User: The target is small ubiquitin-related modifier (SUMO) from Onchocercidae.

Target sequence: MADQSQASCKTTGNNNTATGPAPASSSEYIKLRVVGQDSNEVHFRVKFGTSMGKLKKSYADRMGVDVGSLRFLFDGRRINDEDTPKTLEIEEDDIIEVSEFHVDSKAQLFL

Starting nanobody, numbered sequentially along the chain: QVQLVESGGGLVQPGGSLRLSCAASGSSLADFTVGWYRQAPGEQRESVASMSADGSTEYADSVKGRFTISRDNAKNTVALQMNSLKPEDTAVYYCHAYRITRKSYEHYWGQGTQVTVSS

Computed backbone of the complex, before any changes:
């Protein structure tokens, strides 16, 4: 049977006077979904401090392509090698879009 | 739910032209990135042309200058004009549409239309 309409109501906000929660443990991993233009999807488990450059390289190696030929986006923004899930404010199951880099010159790195 | 249906494929001589069309139903494609992929027997599917929601286009190097992607949001269609066709363009061509948010990935494929370039 089909269900009634369902409104997605997601509210995240913790803005009270409570001091920070327990510190991150060594097993504090989040899952990221890296999605290609052809509908392929690869999942990664990373720590909040992991360099995104490592993720990019790992993905490229898995796909058998040069990492420089790929563009990685999060929330519409290009991911730099120095970024981390923490600085990007990435959450569990967030999506990273990956596509082929169509222009390969230094003059066009600012696209 | 979006359904995509391609048309316009066929047999054409080298140097000829074809225009592929993809009609969408079920929802508007205005917010989607749309594109055309192709797959020849025994090969992996490859991107041919794409157009983002803002109208930006990208093309595979092998088709630049010969193929043009366009879309008509009012008719909810996507087209691929293919000129100066070569035997290596022979493949099944698929219409594709996708939309990505932080938590959601929607994608839809058409059934494909055969393009054969042969004398």
């Amino acid at each position: 049977m089909a269900d009634q309409s369902q409104a997605s109501c997601k509210t995240t906000g913790n803005n009270n006077t409570a001091t920070g929660p327990a510190p991150a443990s060594s097993s504090e991993y989040i899952k990221l979904r890296v999605v290609g233009q052809d509908s392929n999807e690869v999942h990664f488990r990373v720590k909040f401090g992991t360099s995104m450059g490592k993720l990019k390289k790992s993905y490229a190696d898995r796909m058998g392509v040069d990492v420089g030929s790929l563009r990685f986006l999060f929330d519409g923004r290009r991911i730099n090698d120095e970024d981390t899930p923490k600085t990007l404010e990435i959450e569990e199951d967030d999506i990273i879009e990956v596509s082929e880099f169509h222009v390969d010159s230094k003059a066009q790195l600012f696209l | 739910q979006v359904q995509l249906v391609e048309s316009g494929g066929g047999l054409v001589q080298p140097g000829g032209s074809l225009r592929l069309s993809c009609a969408a139903s079920g929802s508007s494609l205005a917010d989607f990135t749309v594109g055309w992929y192709r797959q020849a027997p025994g090969e992996q599917r490859e991107s041919v042309a794409s157009m983002s929601a803002d109208g930006s286009t990208e093309y595979a190097d092998s088709v630049k200058g010969r193929f043009t992607i366009s879309r008509d949001n009012a008719k909810n269609t996507v087209a691929l004009q293919m000129n100066s066709l070569k035997p290596e363009d022979t493949a099944v061509y698929y219409c594709h549409a996708y939309r990505i948010t932080r938590k959601s990935y929607e994608h839809y494929w058409g059934q494909g239309t055969q393009v054969t370039v042969s004398s």

Expert: Nothing here is measured; every structure and outcome comes from computational prediction.

User: Where does Y59G+S104G stand relative to the reference, the best design so far?

Expert: Behind it, by prediction. The binder loses the Tyr59 ring in CDR2 and the Ser104 hydroxyl in CDR3. Glycines may make both loops floppier, but neither this design nor the start docks reliably, so contacts offer no explanation.

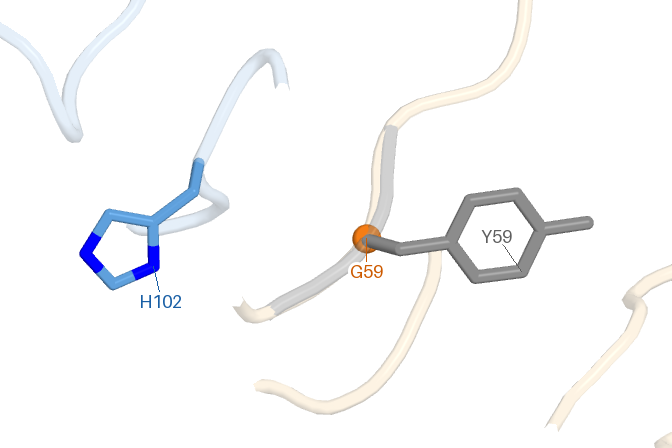
Y59G near target His102, with the old binder overlaid on the new pose, old side chains gray, new ones orange and target residues blue. In every panel, a dashed line is a polar contact in that particular model; the text follows the consensus of the predictions, so the two can differ.

User: Is H107F a tighter or a looser binder than the reference?

Expert: Tighter, as modelled, and it becomes the reference. With His107 in CDR3 the binder has no dependable placement; Phe107 settles against target Val35, Gln37, Asp38 and Ser39. The less polar ring probably suits valine and the nearby backbone surface better than histidine does.

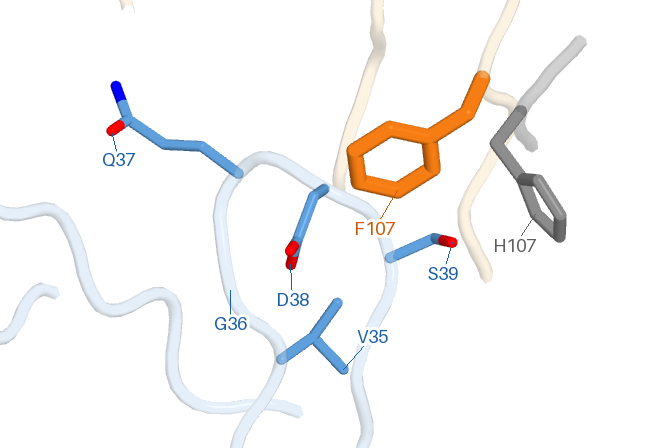
H107F beside target Val35, Gly36, Gln37, Asp38 and Ser39.

User: I'm deciding whether to order S104D. Does it bind better or worse?

Expert: Neither; predicted binding is about the same, so the reference stays. Binder Ser104 only grazes target Ile95, as does the aspartate. The position seems peripheral enough to tolerate a charge.

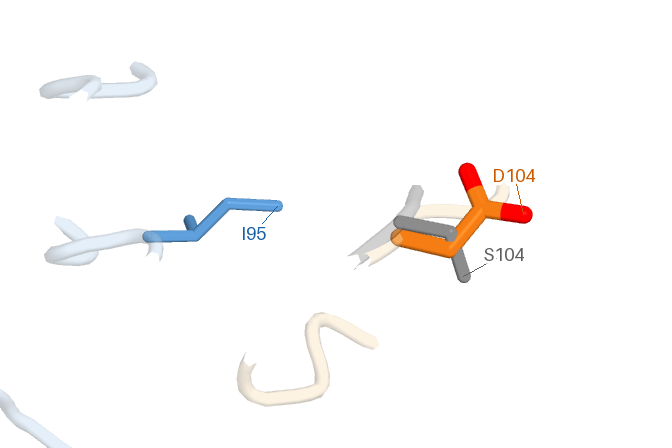
S104D beside target Ile95.

User: What does S104A+F107K do to binding?

Expert: It greatly weakens predicted binding, and no reliable complex emerges. Binder Lys107 puts a flexible, charged chain where the ring lies against target Val35 and Gln37. That seems costlier than trimming the peripheral Ser104, though the substitutions are not separated.

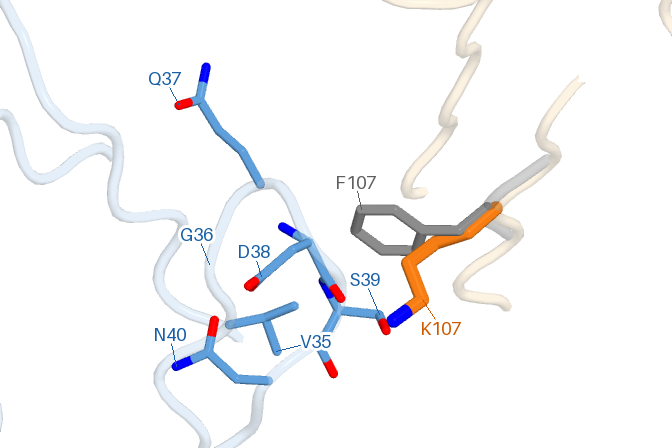
F107K overlaid on the earlier design's pose, beside target Val35 through Asn40.

User: Is the binder worse after I100L+S104L?

Expert: Yes, it is predicted to bind worse, and its placement becomes uncertain. In the reference, CDR3's Ile100 rests on target Ile95 and Glu97. Leucine is equally hydrophobic but branches farther from the backbone and may fit differently. The added bulk at binder position 104 could also contribute.

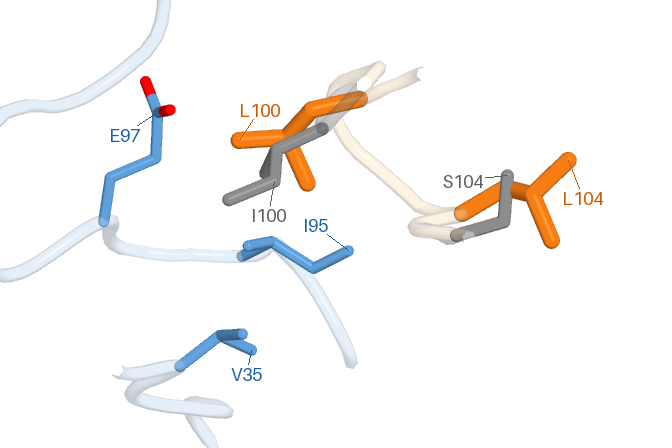
I100L+S104L beside target Val35, Ile95 and Glu97.

User: Does E58D+I100V reduce affinity for the target?

Expert: No, computed affinity seems steady, and the reference is kept. Binder Val100, branched like isoleucine, still rests on target Ile95 and Glu97. In CDR2, Glu58 forms a salt bridge with target Arg71 and touches Phe101. As the binder shifts, the shorter Asp58 instead hydrogen-bonds to target His102 and approaches the like-charged Glu100. Gains and losses may cancel.

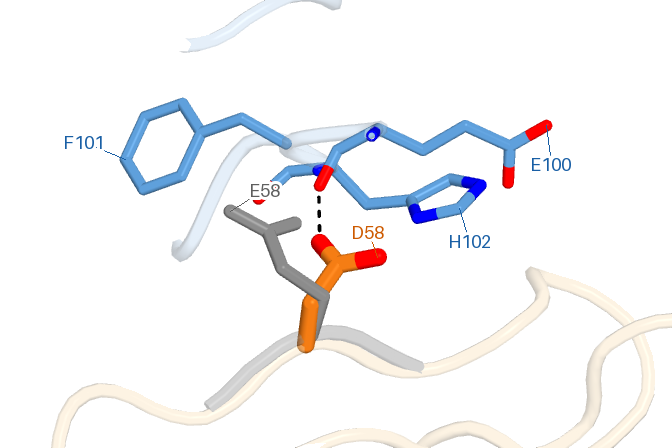
E58D near target Glu100, Phe101 and His102, with the old binder overlaid on the new pose.

User: Where does E58S+Y98D+F107H stand relative to the reference?

Expert: Predictions put it behind, without a trustworthy placement. The binder gives up Glu58's salt bridge with target Arg71, the Phe107 ring, and CDR3's Tyr98, which leans on target Gln37 and hydrogen-bonds to Glu97. Binder Asp98 might also repel that glutamate. Any of these could matter.

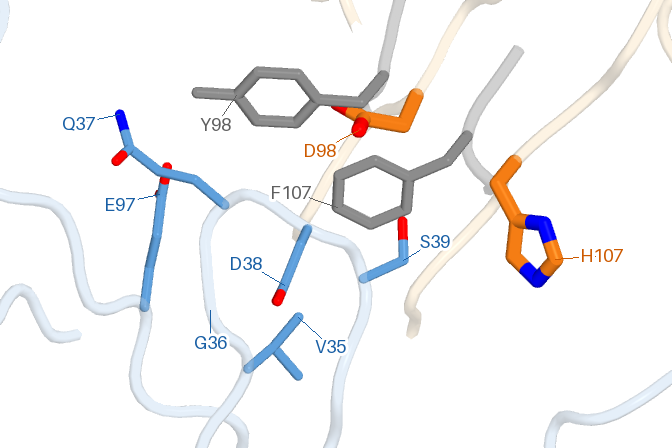
F107H and Y98D beside target Val35 through Ser39 and Glu97.

User: Is E58R+Y98G tighter or looser?

Expert: Tighter in the prediction, and both substitutions carry into the new reference. Binder Arg58 lies against target Glu100 and Phe101, trading the salt bridge with Arg71 for a nearby like charge. Gly98 merely brushes target Gln37 and loses tyrosine's bond to Glu97. The binder shifts, also losing Ile100's contact with target Ile95 and Lys103's hydrogen bonds to target Arg33 and Glu92. These mostly lost contacts don't explain the gain.

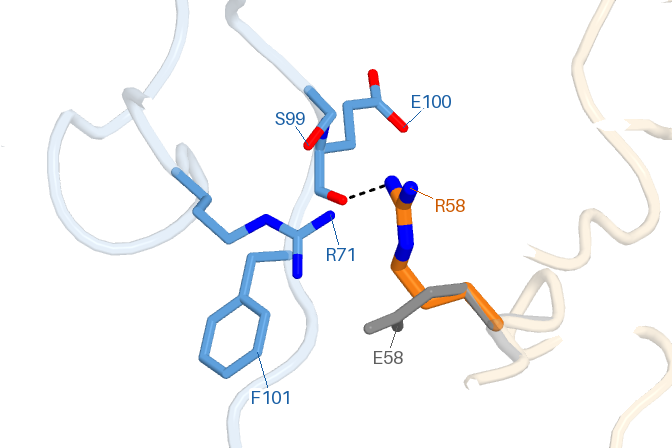
E58R near target Arg71, Ser99, Glu100 and Phe101, with the old binder overlaid on the new pose.

User: Does T57W+Y59N+I100R bind better or worse?

Expert: Much worse, by prediction, with no convincing complex. Binder Ile100 now sits against target Val35 and Glu97, and arginine may be too long and polar there despite the neighboring acid. Binder Thr57 has no stable contact to lose, but tryptophan's bulk or the loss of Tyr59 could disturb CDR2.

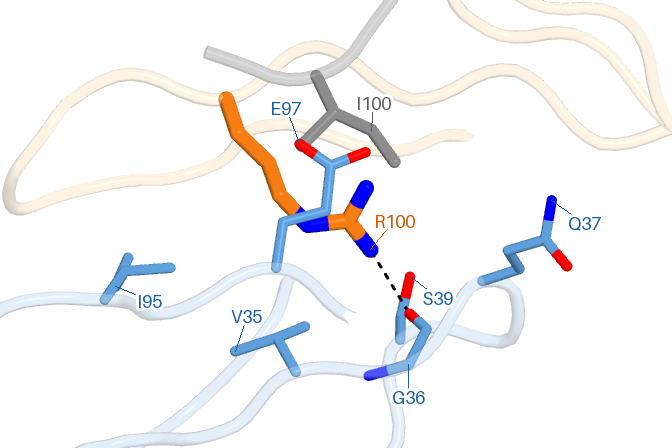
I100R among target Val35, Gly36, Gln37, Ser39, Ile95 and Glu97.

User: What does D31H do to binding?

Expert: It sharply weakens modelled binding, although neither Asp31 nor His31 in CDR1 holds a contact with the target. The binder shifts: its Arg58 presses against target Arg71 and approaches Arg78, while its Arg102 gains contact with target Asp94. Crowded positive charges might contribute, but any effect of this substitution appears indirect.

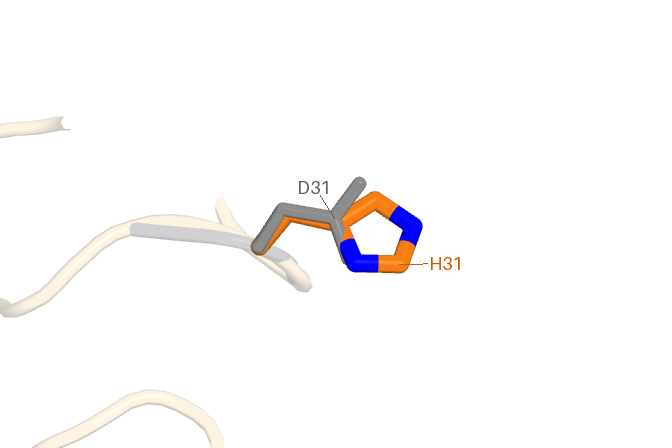
D31H with the old binder overlaid on the new pose and no target residue close enough to draw.

User: Is the binder worse after T57Y+K103R+F107D?

Expert: Yes, it is expected to bind far worse. Binder Arg103 keeps lysine's salt bridges with target Glu91 and Asp94, and Tyr57 newly reaches target His102, Asp104, Lys106 and Ala107. However, binder Asp107 loses the ring's contacts with target Val35, Gln37 and Ser39. The complex rearranges, adding some hydrogen bonds but breaking those from binder His96 to target Gln37 and binder Tyr105 to target Glu41. Binder Arg102 also leaves target Phe74. The new contacts apparently cannot make up for a disrupted CDR3.

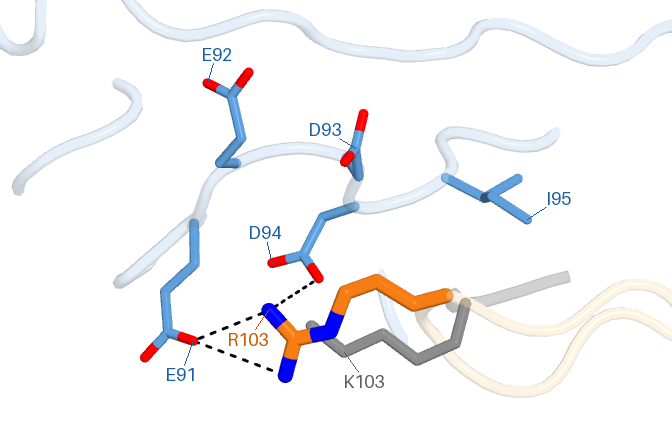
K103R beside target Glu91, Glu92, Asp93, Asp94 and Ile95.

User: Does S104V reduce affinity?

Expert: No, predicted affinity holds steady, leaving the reference unchanged. Like serine and aspartate, binder Val104 only skims target Ile95, probably too lightly for a hydrophobic side chain to help.

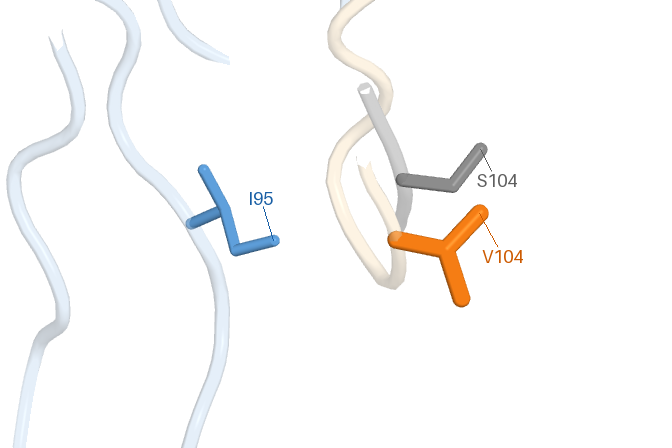
S104V beside target Ile95.

User: Where does S52E+K103D stand?

Expert: Far behind the reference in the prediction, and it no longer docks reliably. Binder Asp103 faces target Glu91 and Asp94, so lysine's salt bridges would likely turn into repulsion. In CDR2, Ser52 just reaches target Arg71; glutamate has a suitable charge, but its own effect cannot be isolated.

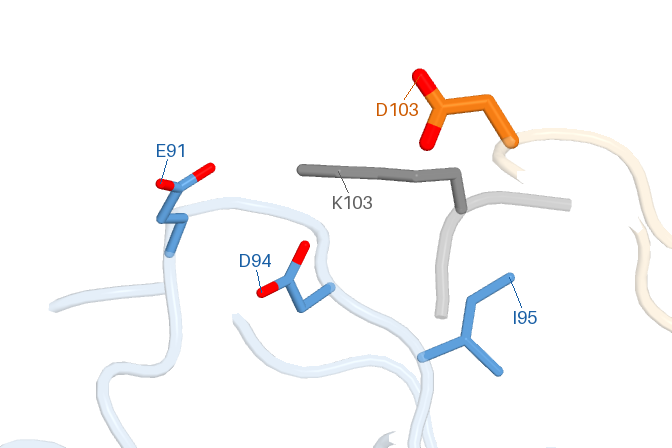
K103D overlaid on the earlier design's pose, beside target Glu91, Asp94 and Ile95.

User: Is T57R+H96T tighter or looser?

Expert: Much looser, as computed, with no settled placement. Binder His96 in CDR3 lies against target Gln37 and hydrogen-bonds to its backbone, which threonine may be too short to reach. Arg57 could share the blame, since every design enlarging binder Thr57 so far fares badly, always alongside other substitutions.

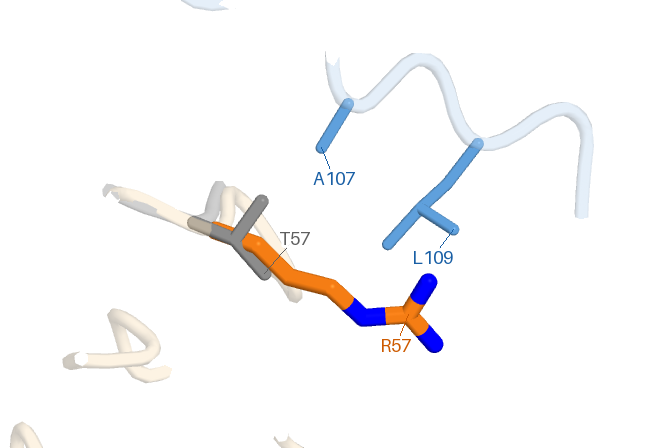
T57R overlaid on the earlier design's pose, near target Ala107 and Leu109.

User: Would S52H+R102H+F107H bind better or worse?

Expert: Far worse, the predictions say, and the docking becomes unreliable. Binder Arg102 rests on target Phe74, forms salt bridges with Asp75 and Asp94, and pairs its backbone with Ile95. A shorter, mostly neutral histidine is unlikely to bridge those acids. The binder also loses Phe107 and gains bulk at position 52, so the cause may be shared.

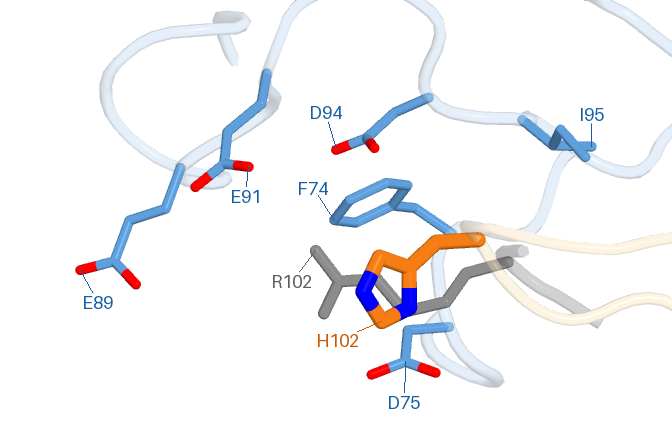
R102H among target Phe74, Asp75, Glu89, Glu91, Asp94 and Ile95.

User: What does F32H+S52D+Y105A do to binding?

Expert: It strengthens predicted binding, and all three substitutions enter the reference. Binder Asp52 turns serine's faint contact with target Arg71 into a salt bridge, and binder Thr33 gains a hydrogen bond to target Gln37. In CDR3, Ala105 only brushes target Val35 and Ile95, giving up tyrosine's fuller contact and its bond to Glu41. CDR1 position 32 makes no lasting contact either way. The salt bridge is a plausible contributor, but no design isolates it.

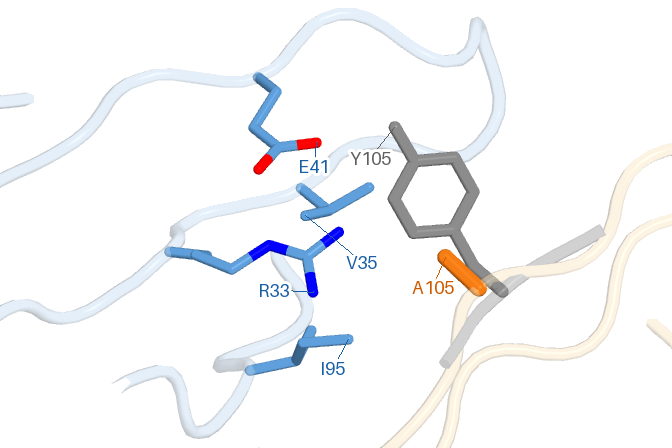
Y105A beside target Arg33, Val35, Glu41 and Ile95.

User: Is the binder worse after L29I+S56D+E106S?

Expert: No, it is modelled to bind about the same, and the reference stands. In CDR2, Asp56 loses serine's contact with target Val103, apparently at little cost. Binder positions 29 in CDR1 and 106 in CDR3 have no stable target contact before or after.

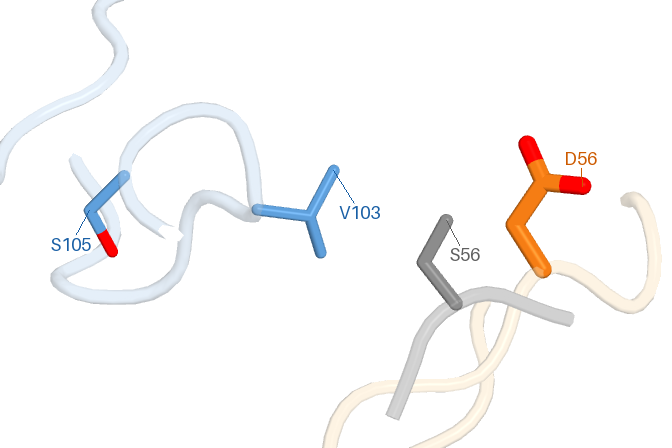
S56D near target Val103 and Ser105.

User: Does D31H+S56D+E106S reduce affinity?

Expert: No, predicted affinity seems steady, so the reference is retained. This time binder Asp56 trades target Val103 for a salt bridge with Arg71, perhaps adding little because binder Asp52 already pairs with it in the reference. Binder positions 31 and 106 still make no stable contact. D31H, so costly alone earlier, is tolerated here, suggesting that its effect depends on the surrounding sequence.

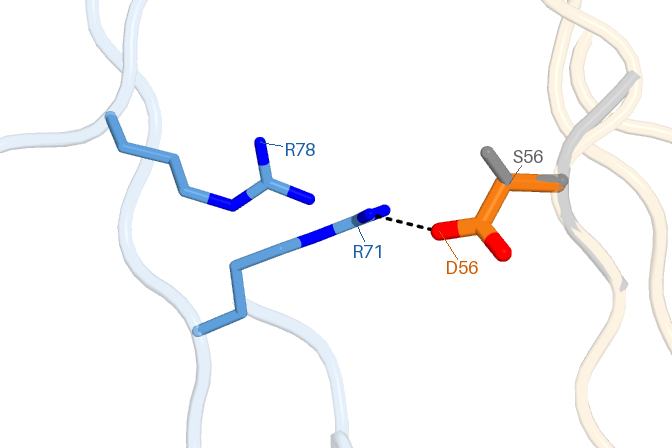
S56D near target Arg71 and Arg78, with the old binder overlaid on the new pose.

User: Which design is best overall?

Expert: The one combining F32H+S52D+E58R+Y98G+Y105A+H107F. It is predicted to bind far better than the start, with a confidently modelled interface.

Its sequence is: QVQLVESGGGLVQPGGSLRLSCAASGSSLADHTVGWYRQAPGEQRESVASMDADGSTRYADSVKGRFTISRDNAKNTVALQMNSLKPEDTAVYYCHAGRITRKSAEFYWGQGTQVTVSS

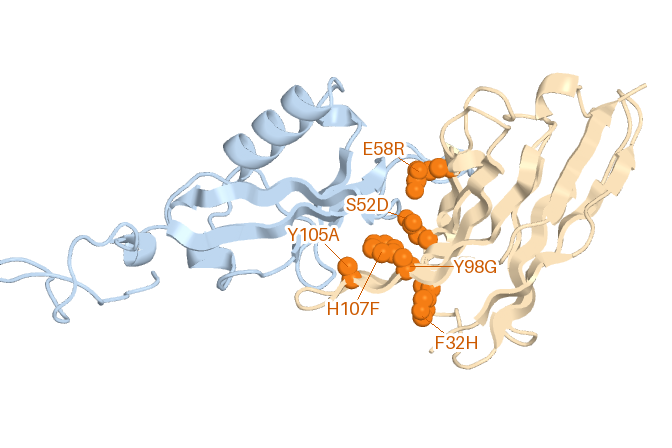
The final complex, with the target pale blue, the binder pale orange and side chains that differ from the start as orange spheres.

User: What does this target want from a binder?

Expert: The predictions favor a CDR3 that combines hydrophobic contact with positive charge. Phenylalanine at binder position 107, the only improvement traced to a single substitution, covers target Val35, Gly36, Gln37 and Ser39. Beside it, binder Ile100 meets target Val35, Gln37 and Glu97; valine seems tolerable there too. Binder His96 and Thr33 hydrogen-bond to target Gln37. For the acidic loops, the predictions favor long, positive side chains: binder Arg102 against target Asp75 and Asp94, and binder Lys103 against target Glu91 and Asp94.

In CDR2, the favored design pairs Asp52 with target Arg71 and sets Ser56 and Arg58 against target Val103. Target Asp104 is held by the backbones of binder Thr57 and Tyr59 and by a salt bridge from framework Lys64. Binder position 104 accepts serine, aspartate or valine, and the best design does without the tyrosines at 98 and 105.

The predictions disfavor charged residues or histidine at binder position 107, an acid at 103, shorter side chains at 96 or 102, leucine or arginine at 100, and bulk at 57. Those warnings all come from combined substitutions, so each is an inference.